# Editing a minibinder against an AraC/XylS-type domain

The target is an HTH araC/xylS-type domain-containing protein from Bacteroidota.

Target sequence: MLRISTKQSAQNHIQNKVIEMARALLSTSNLSVAEIACQLGFERPQSLNRLFKKKTTISPLEYRDSFN

Starting binder: DDDDDDLLFWIKRQIRNLRRLKDEFKSAAKSLSGSSSSRSSLLQRIRAAILTVEELKRIARENLSPDVSRDLTRELDEIKKELEKIEDEVEKK

Predicted complex (target, then binder):
């Protein structure tokens, strides 16, 4: 049985790299979520927020707060 | 490979975004006029952009062919050098 969705796998891989970068910026800087979204090339902060929740189950702000 | 092409396109988009940010930082550094909070905020943004450069270099090196990775790394290092120059200029103010 052949798998046809290599495009979906590539998008998933890129999304994982984006979240890896977002986590690094959240933990090492005081940039707002909107500034991080801009830095990572999102047109809207909501797009980063949605992707971040999808991949990590929590919001970017909740992730940052977990370092307290 | 389709995965490599999508990743390459994404990295090139990130490079374009970094060049735009670099120009914004250069302009902000030139108009900086004594606010320590504005200076600190700008330095934080510059340092985050340098982190982004380093992450993109690692991603390219780990996932793309050596020739492609080398070309992207050269471009990213050029951007990093410019960002470090701006960072140094802002730190002196």
């Amino acid at each position: 049985m052949l798998r046809i969705s290599t495009k979906q796998s590539a998008q998933n891989h890129i999304q994982n790299k984006v979240i890896e970068m977002a986590r690094a910026l959240l933990s090492t800087s005081n940039l707002s979520v909107a500034e991080i979204a801009c830095q990572l090339g999102f047109e809207r902060p909501q797009s980063l927020n949605r992707l971040f929740k999808k991949k990590t189950t929590i919001s970017p702000l909740e992730y940052r707060d977990s370092f307290n | 490979d389709d995965d490599d092409d999508d990743l390459l396109f994404w990295i090139k988009r990130q490079i374009r975004n970094l060049r735009r940010l670099k120009d914004e930082f250069k302009s902000a550094a030139k108009s900086l006029s004594g606010s320590s909070s504005s200076r600190s905020s700008l330095l934080q943004r510059i340092r985050a952009a340098i982190l982004t450069v380093e992450e993109l270099k690692r991603i390219a090196r780990e996932n793309l062919s050596p020739d492609v990775s080398r070309d992207l790394t050269r471009e990213l290092d050029e951007i990093k050098k410019e960002l470090e120059k701006i960072e140094d200029e802002v730190e002196k103010k």

Nothing here was measured: every structure and every effect on binding came from a prediction model.

## The tip of helix 1 and the first half of helix 2

Trial 1 made the edit D3->E in the binder's helix 1, and predicted affinity held steady. The longer acid still lay against target A10 and added a hydrogen bond to target S9, while binder D6 lost its salt bridge to target K7. The gain and loss may have cancelled. The starting design remained the parent, the best design so far.

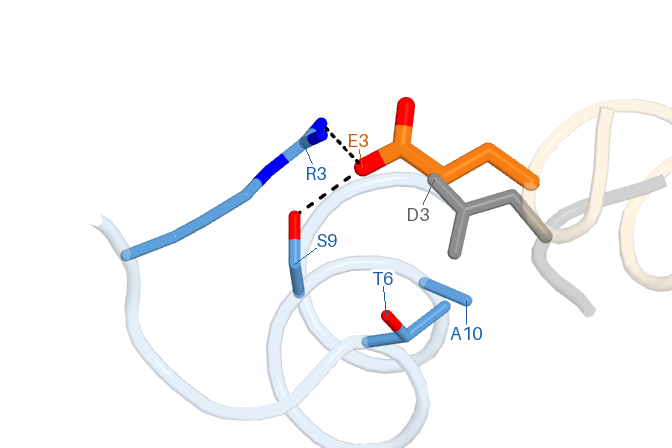
D3->E near target R3, T6, S9 and A10, with the old side chain gray, the new one orange and target residues blue. These views use one predicted model apiece and draw its polar contacts as dashes; only those that persist from model to model count as bonds in the text.

Trial 2 combined D6->N + R45->S + A48->L + E62->Q. The predicted effect was negative, and the edits were dropped. In the parent, binder D6 paired with target K7, binder R45 and A48 rested on target L31, and binder E62 grazed target K17. The variant had no reliable placement on the target, so lost charges and added bulk were only possible explanations.

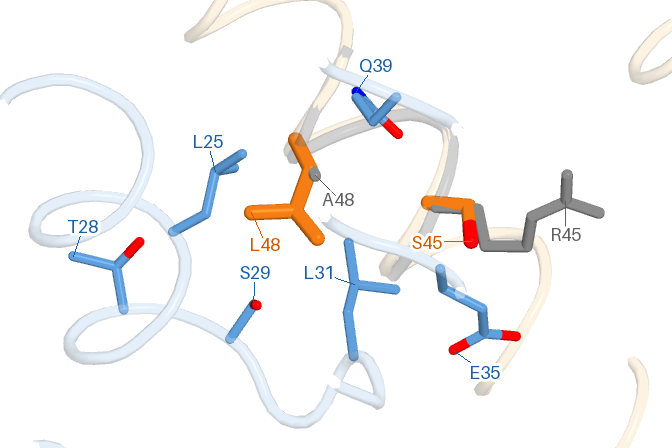
A48->L and R45->S, laid onto the parent's pose, near target L25, T28, S29, L31, E35 and Q39.

Trial 3, S38->A in helix 2, left predicted binding essentially unchanged. Alanine generally suits a helix better than serine, but neither made a lasting contact with the target here. The parent kept its serine.

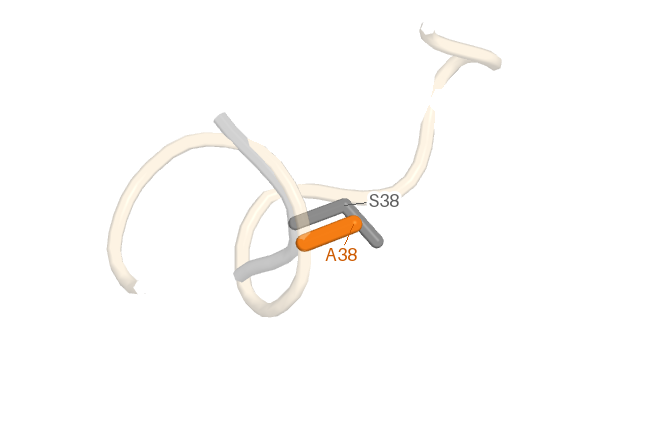
S38->A, with no target residue close enough to be drawn.

Trial 4 introduced A49->L in helix 2 and was predicted to boost binding greatly. Alanine had only brushed target Q39, whereas leucine packed against it and hydrogen-bonded to it through the binder's backbone. Binder R45 also gained a backbone hydrogen bond to that glutamine, plus packing and a salt bridge with target E35. The larger nonpolar side chain probably filled a gap and seated this stretch of helix more closely. This variant became the parent.

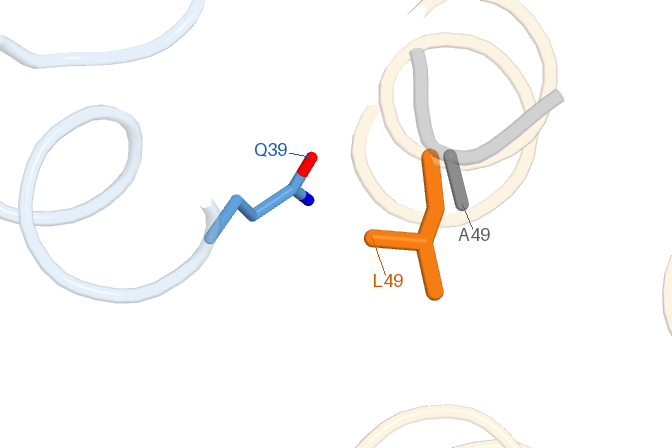
A49->L beside target Q39.

## Helix 1 along target A10, H13 and I14

With D2->G + L7->M in trial 5, predicted affinity rose. Binder position 2 had no steady contact in either form. At position 7, leucine had scarcely reached target I14, but the longer, flexible methionine lay against both H13 and I14 of the target. Binder E62 also formed a salt bridge with target K17. Methionine was the likelier contributor, though it was not tested alone, and both edits were carried forward.

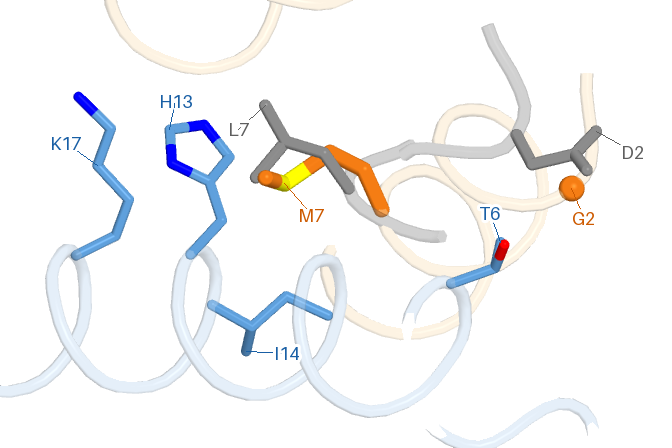
L7->M and D2->G near target T6, H13, I14 and K17.

Trial 6 brought together D3->M + D5->E + T52->V + K92->A, and the predicted effect was positive. Binder M3 spread across target S9, A10 and H13, where aspartate had covered only A10. In helix 2, replacing threonine's hydroxyl with a methyl turned glancing contacts into packing on target L25 and L40. Binder E55 also ceased to sit near the like-charged target E20, while binder positions 5 and 92 stayed off the interface. Better nonpolar coverage plausibly helped, but no edit could be credited alone. All four entered the parent.

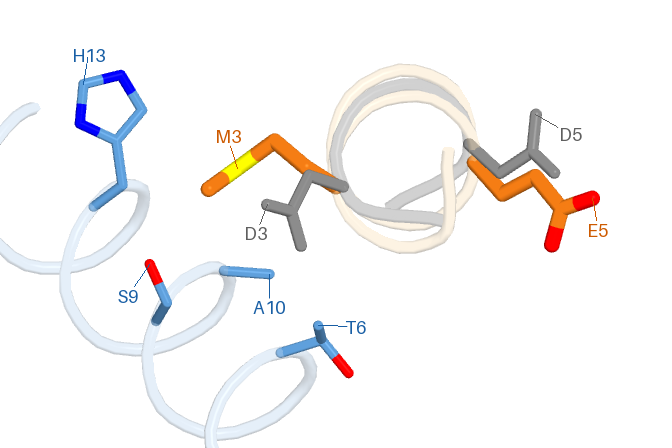
D3->M and D5->E near target T6, S9, A10 and H13.

## Target C38 and Q39, and the ends of the interface

Trial 7 tested L21->H + Q44->Y, which was predicted to diminish binding sharply. Binder H21 kept leucine's packing on target C38 and Q39 and added a hydrogen bond to Q39. Binder Y44 leaned on target N30, which glutamine had merely skimmed. Other contacts appeared too, but binder M3 left target S9, binder D6 left target A10, and binder R45 lost its backbone bond to target Q39. These shifts did not clearly explain so large a drop, and the parent was retained.

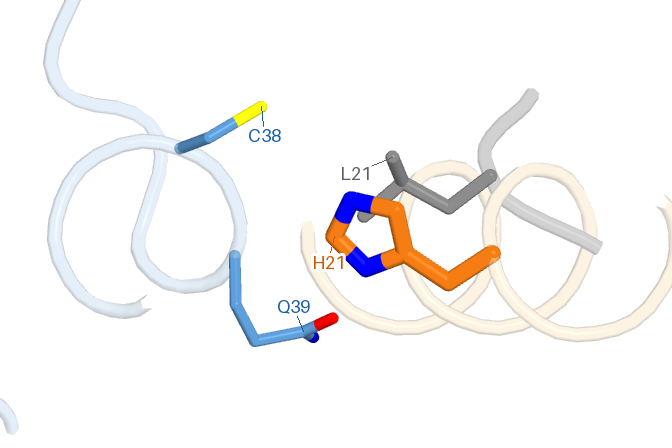
L21->H beside target C38 and Q39.

In trial 8, N17->E + L51->F made predicted affinity fall steeply. Binder N17, in helix 1, had hydrogen-bonded to the backbone of target C38 and Q39, and binder L51 had lightly touched target A24, L25 and T28. Glutamate cannot normally donate a hydrogen bond as asparagine does, and phenylalanine may have been too bulky. With no dependable pose for the variant, both explanations remained conjecture. Neither edit was kept.

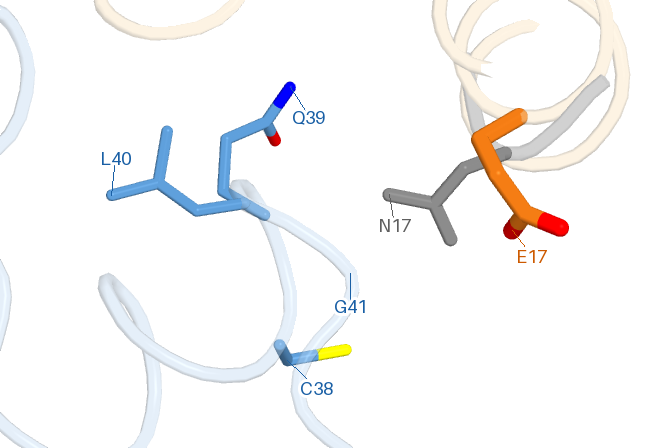
N17->E near target C38, Q39, L40 and G41.

Trial 9 applied M3->F + D6->E + A48->L + N63->F. The predicted effect was strongly negative, and the set was discarded. The parent's M3 had covered target S9, A10 and H13, its D6 paired with target K7, its A48 sat on target L31, and its N63 hydrogen-bonded to target H13. Every replacement was larger, and phenylalanine could not supply that hydrogen bond. The complex could not be modelled confidently, as with A48->L in trial 2, hinting at limited room at binder position 48.

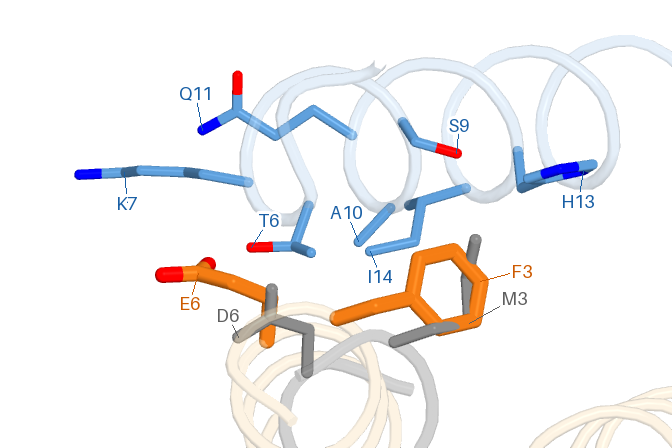
M3->F and D6->E near target T6, K7, S9, A10, Q11, H13 and I14.

## The surface around target M21 and L31

Trial 10 made the lone edit W10->F in helix 1, and predicted affinity fell a long way. Tryptophan had spanned target I14, V18 and M21, but the smaller ring reached only I14 and V18. Binder E55 again approached target E20, and binder M3 and R45 each lost some packing. A new hydrogen bond from binder Q14 to the backbone of target L40 evidently did not compensate. This nonpolar patch seemed to need tryptophan's full breadth, and W10 stayed.

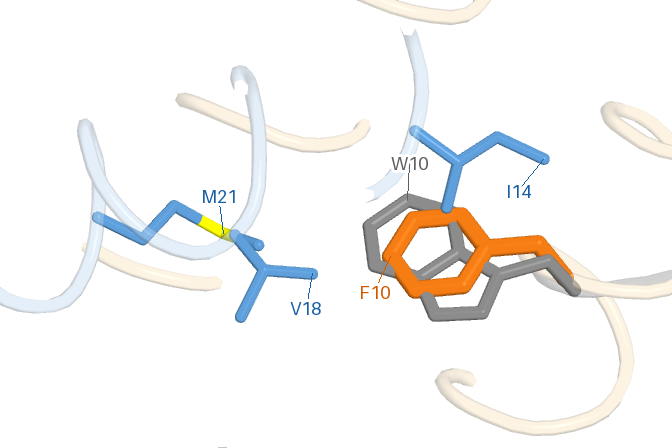
W10->F against target I14, V18 and M21.

The helix 2 edits of trial 11, L51->H + E55->Q, were predicted to diminish binding severely. Binder L51 had bordered target A24, L25 and T28, and binder E55 had packed on target M21. Polar histidine may have suited that largely nonpolar surface poorly, but the variant's position was too uncertain to reveal new contacts or separate the edits. The parent was unchanged.

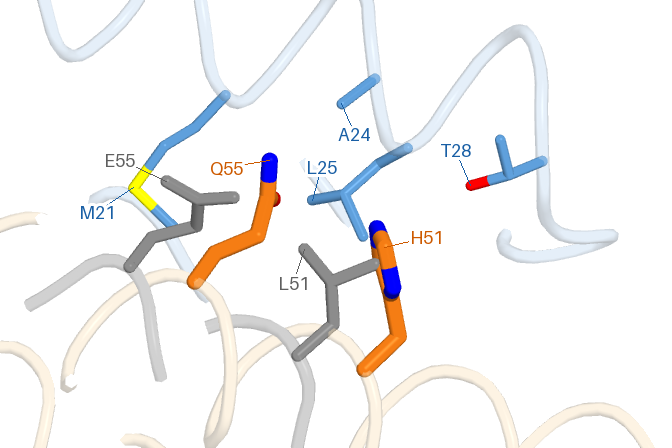
L51->H and E55->Q near target M21, A24, L25 and T28.

For A48->V + N63->E, in trial 12, the predicted effect was heavily negative. Valine still touched target L31. Glutamate kept the hydrogen bond to target H13, packed against it and added a salt bridge to target K17. However, binder L21 came away from target C38 and Q39, and binder R45 stopped packing on target E35. The branched valine may have wedged this region apart, consistent with the earlier leucine variants at binder position 48. Both edits were set aside.

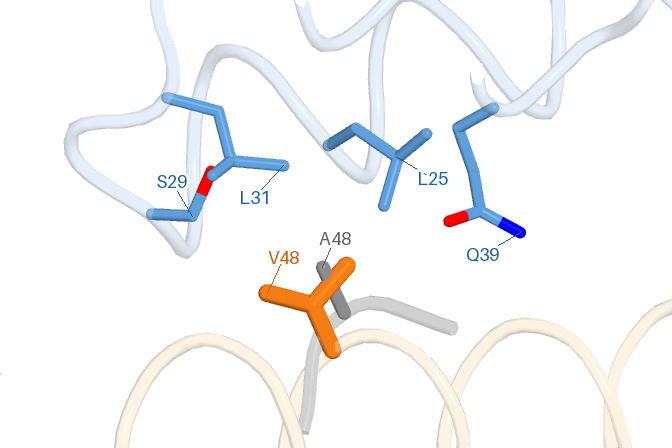
A48->V near target L25, S29, L31 and Q39.

Trial 13 paired E55->L + E84->K and was predicted to boost binding. Like glutamate, binder L55 packed on target M21, but it brought no charge to this greasy surface near target E20. Binder L51 now packed on target A24, although binder E62 lost its salt bridge with target K17. Position 84, in the binder's helix 3, had no steady contact before or after, making leucine the more probable cause. The pair was carried forward.

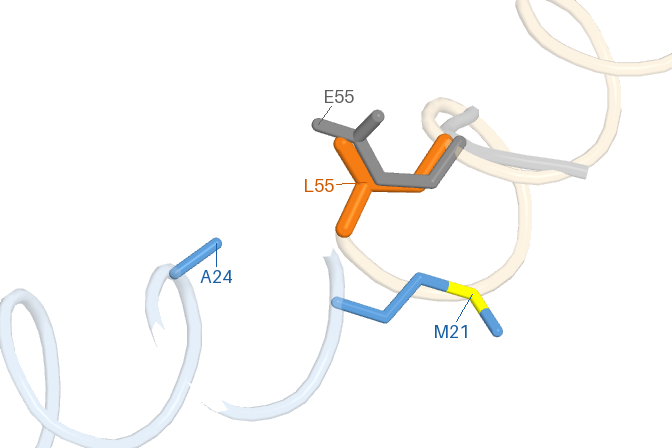
E55->L beside target M21 and A24.

## Target Q39 and L40, and the polar rim

Predicted affinity fell with trial 14, D6->P + Q14->V + L21->T + L49->N. Binder P6 still touched target A10, though proline can disturb a helix. Binder V14 packed on target L40, and binder W10 and R13 gained contacts. Yet binder T21 and N49 only grazed target Q39, where both leucines had packed, and binder R45 lost its packing on target E35 and its backbone bond to Q39. Loosening around that glutamine probably outweighed the gains, and the parent stood.

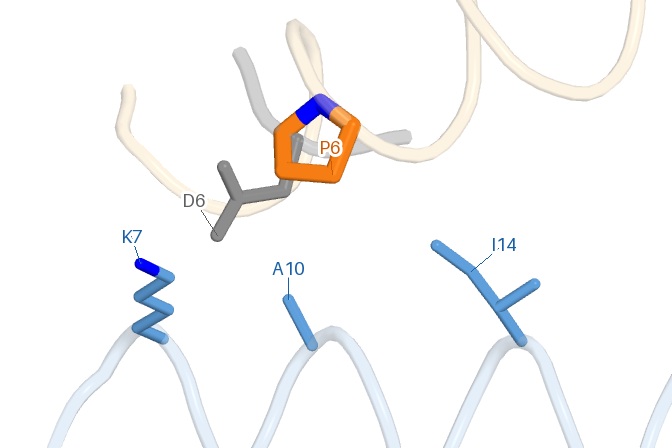
D6->P near target K7, A10 and I14.

Trial 15, Q14->H + R45->F, had a strongly negative predicted effect. Binder H14 packed on target L40, which glutamine had hardly touched. Binder F45 lay on target L31 and E35 and kept the backbone bond to target Q39, but could not replace arginine's salt bridge to E35. Binder N17 and L21 also lost their contacts with target C38. The missing charge pair was a plausible cause, though not an isolated one. Neither edit was adopted.

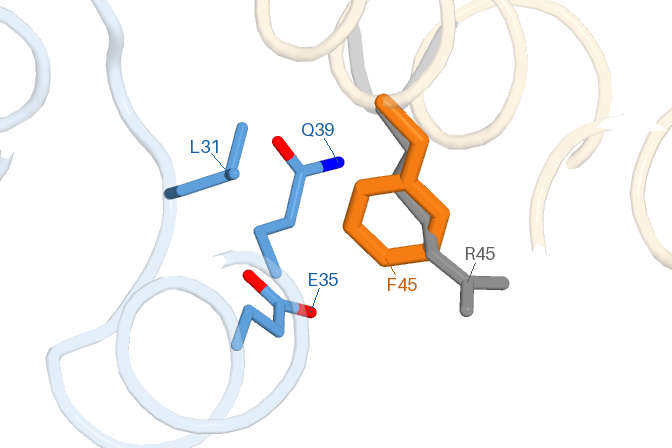
R45->F near target L31, E35 and Q39.

Trial 16 placed Q14->I + N17->W in helix 1, and predicted affinity dropped sharply. Binder I14 packed on target Q39 and L40, and binder W17 on target L31 and Q39. Asparagine's hydrogen bonds to the backbone of target C38 and Q39 were gone, however, and binder D6 and L21 lost packing. As in trial 8, the result suggested that this site preferred a small amide. The parent was kept.

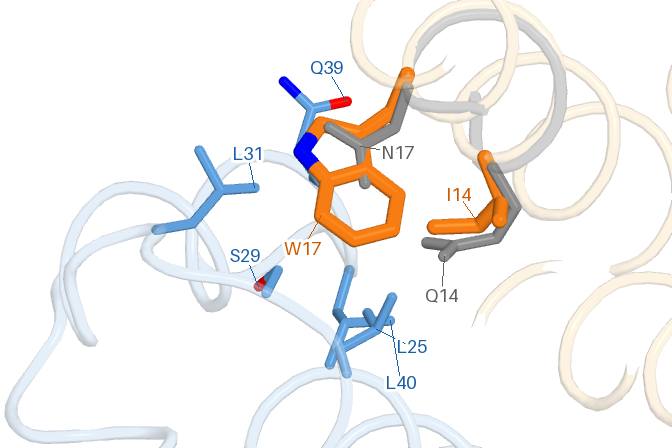
N17->W and Q14->I near target L25, S29, L31, Q39 and L40, with the parent binder laid onto the new pose.

Trial 17 combined Q44->K + N63->E in helix 2, with a neutral predicted effect. Lysine, like glutamine, only skimmed target N30 and L31. Binder E63 kept the hydrogen bond to target H13, packed on target H13 and K17, and joined binder E62 in forming salt bridges to K17. Such charge pairs may add little when water competes for them. The result also pointed toward A48->V as the liability in trial 12, although the parents differed. These edits were not retained.

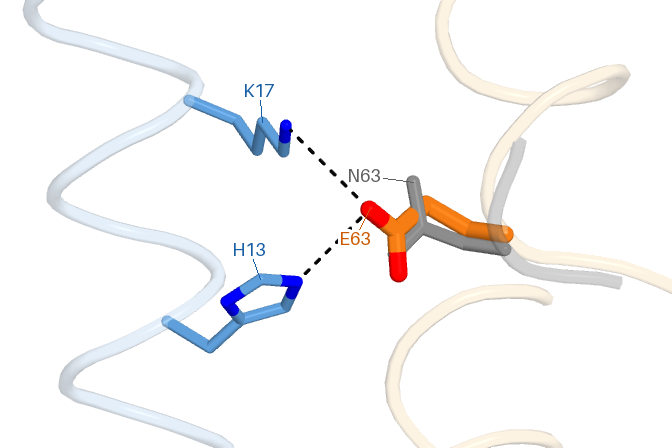
N63->E beside target H13 and K17.

## What this target wants from a binder

The best design came from trial 13 and carried D2->G + D3->M + D5->E + L7->M + A49->L + T52->V + E55->L + E84->K + K92->A. Its interface was modelled confidently, and its predicted binding was far stronger than the starting design's.

Final binder: DGMDEDMLFWIKRQIRNLRRLKDEFKSAAKSLSGSSSSRSSLLQRIRALILVVELLKRIARENLSPDVSRDLTRELDEIKKELKKIEDEVEAK

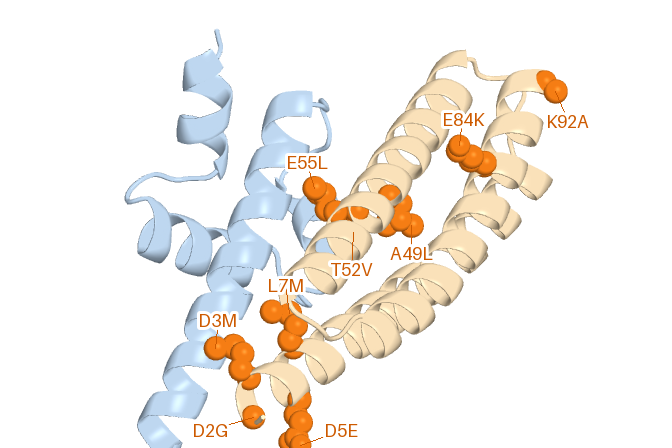
The whole final complex, with the target pale blue, the binder pale orange and side chains that differ from the start as orange spheres.

The predictions favored broad nonpolar coverage. Binder W10 spanned target I14, V18 and M21, with binder M3 and M7 extending the contact along that target helix. Binder L51, V52, L55, L56 and I59 together covered target K17, M21, A24 and L25. The clearest single-edit evidence supported tryptophan at binder position 10 and leucine at 49, against target Q39.

Around that glutamine, the predictions also favored leucine at binder position 21, asparagine at 17 to bond with the target's backbone, arginine at 45 to pair with target E35, and a small alanine at 48 against target L31. These preferences were less certain because they came from combined edits.

They argued against shrinking binder W10, enlarging A48, replacing N17 or R45, and making the binder's leucines at 21, 49 or 51 polar. Extra polar contacts at the rim, such as those to target S9 or K17, did not reliably raise predicted affinity.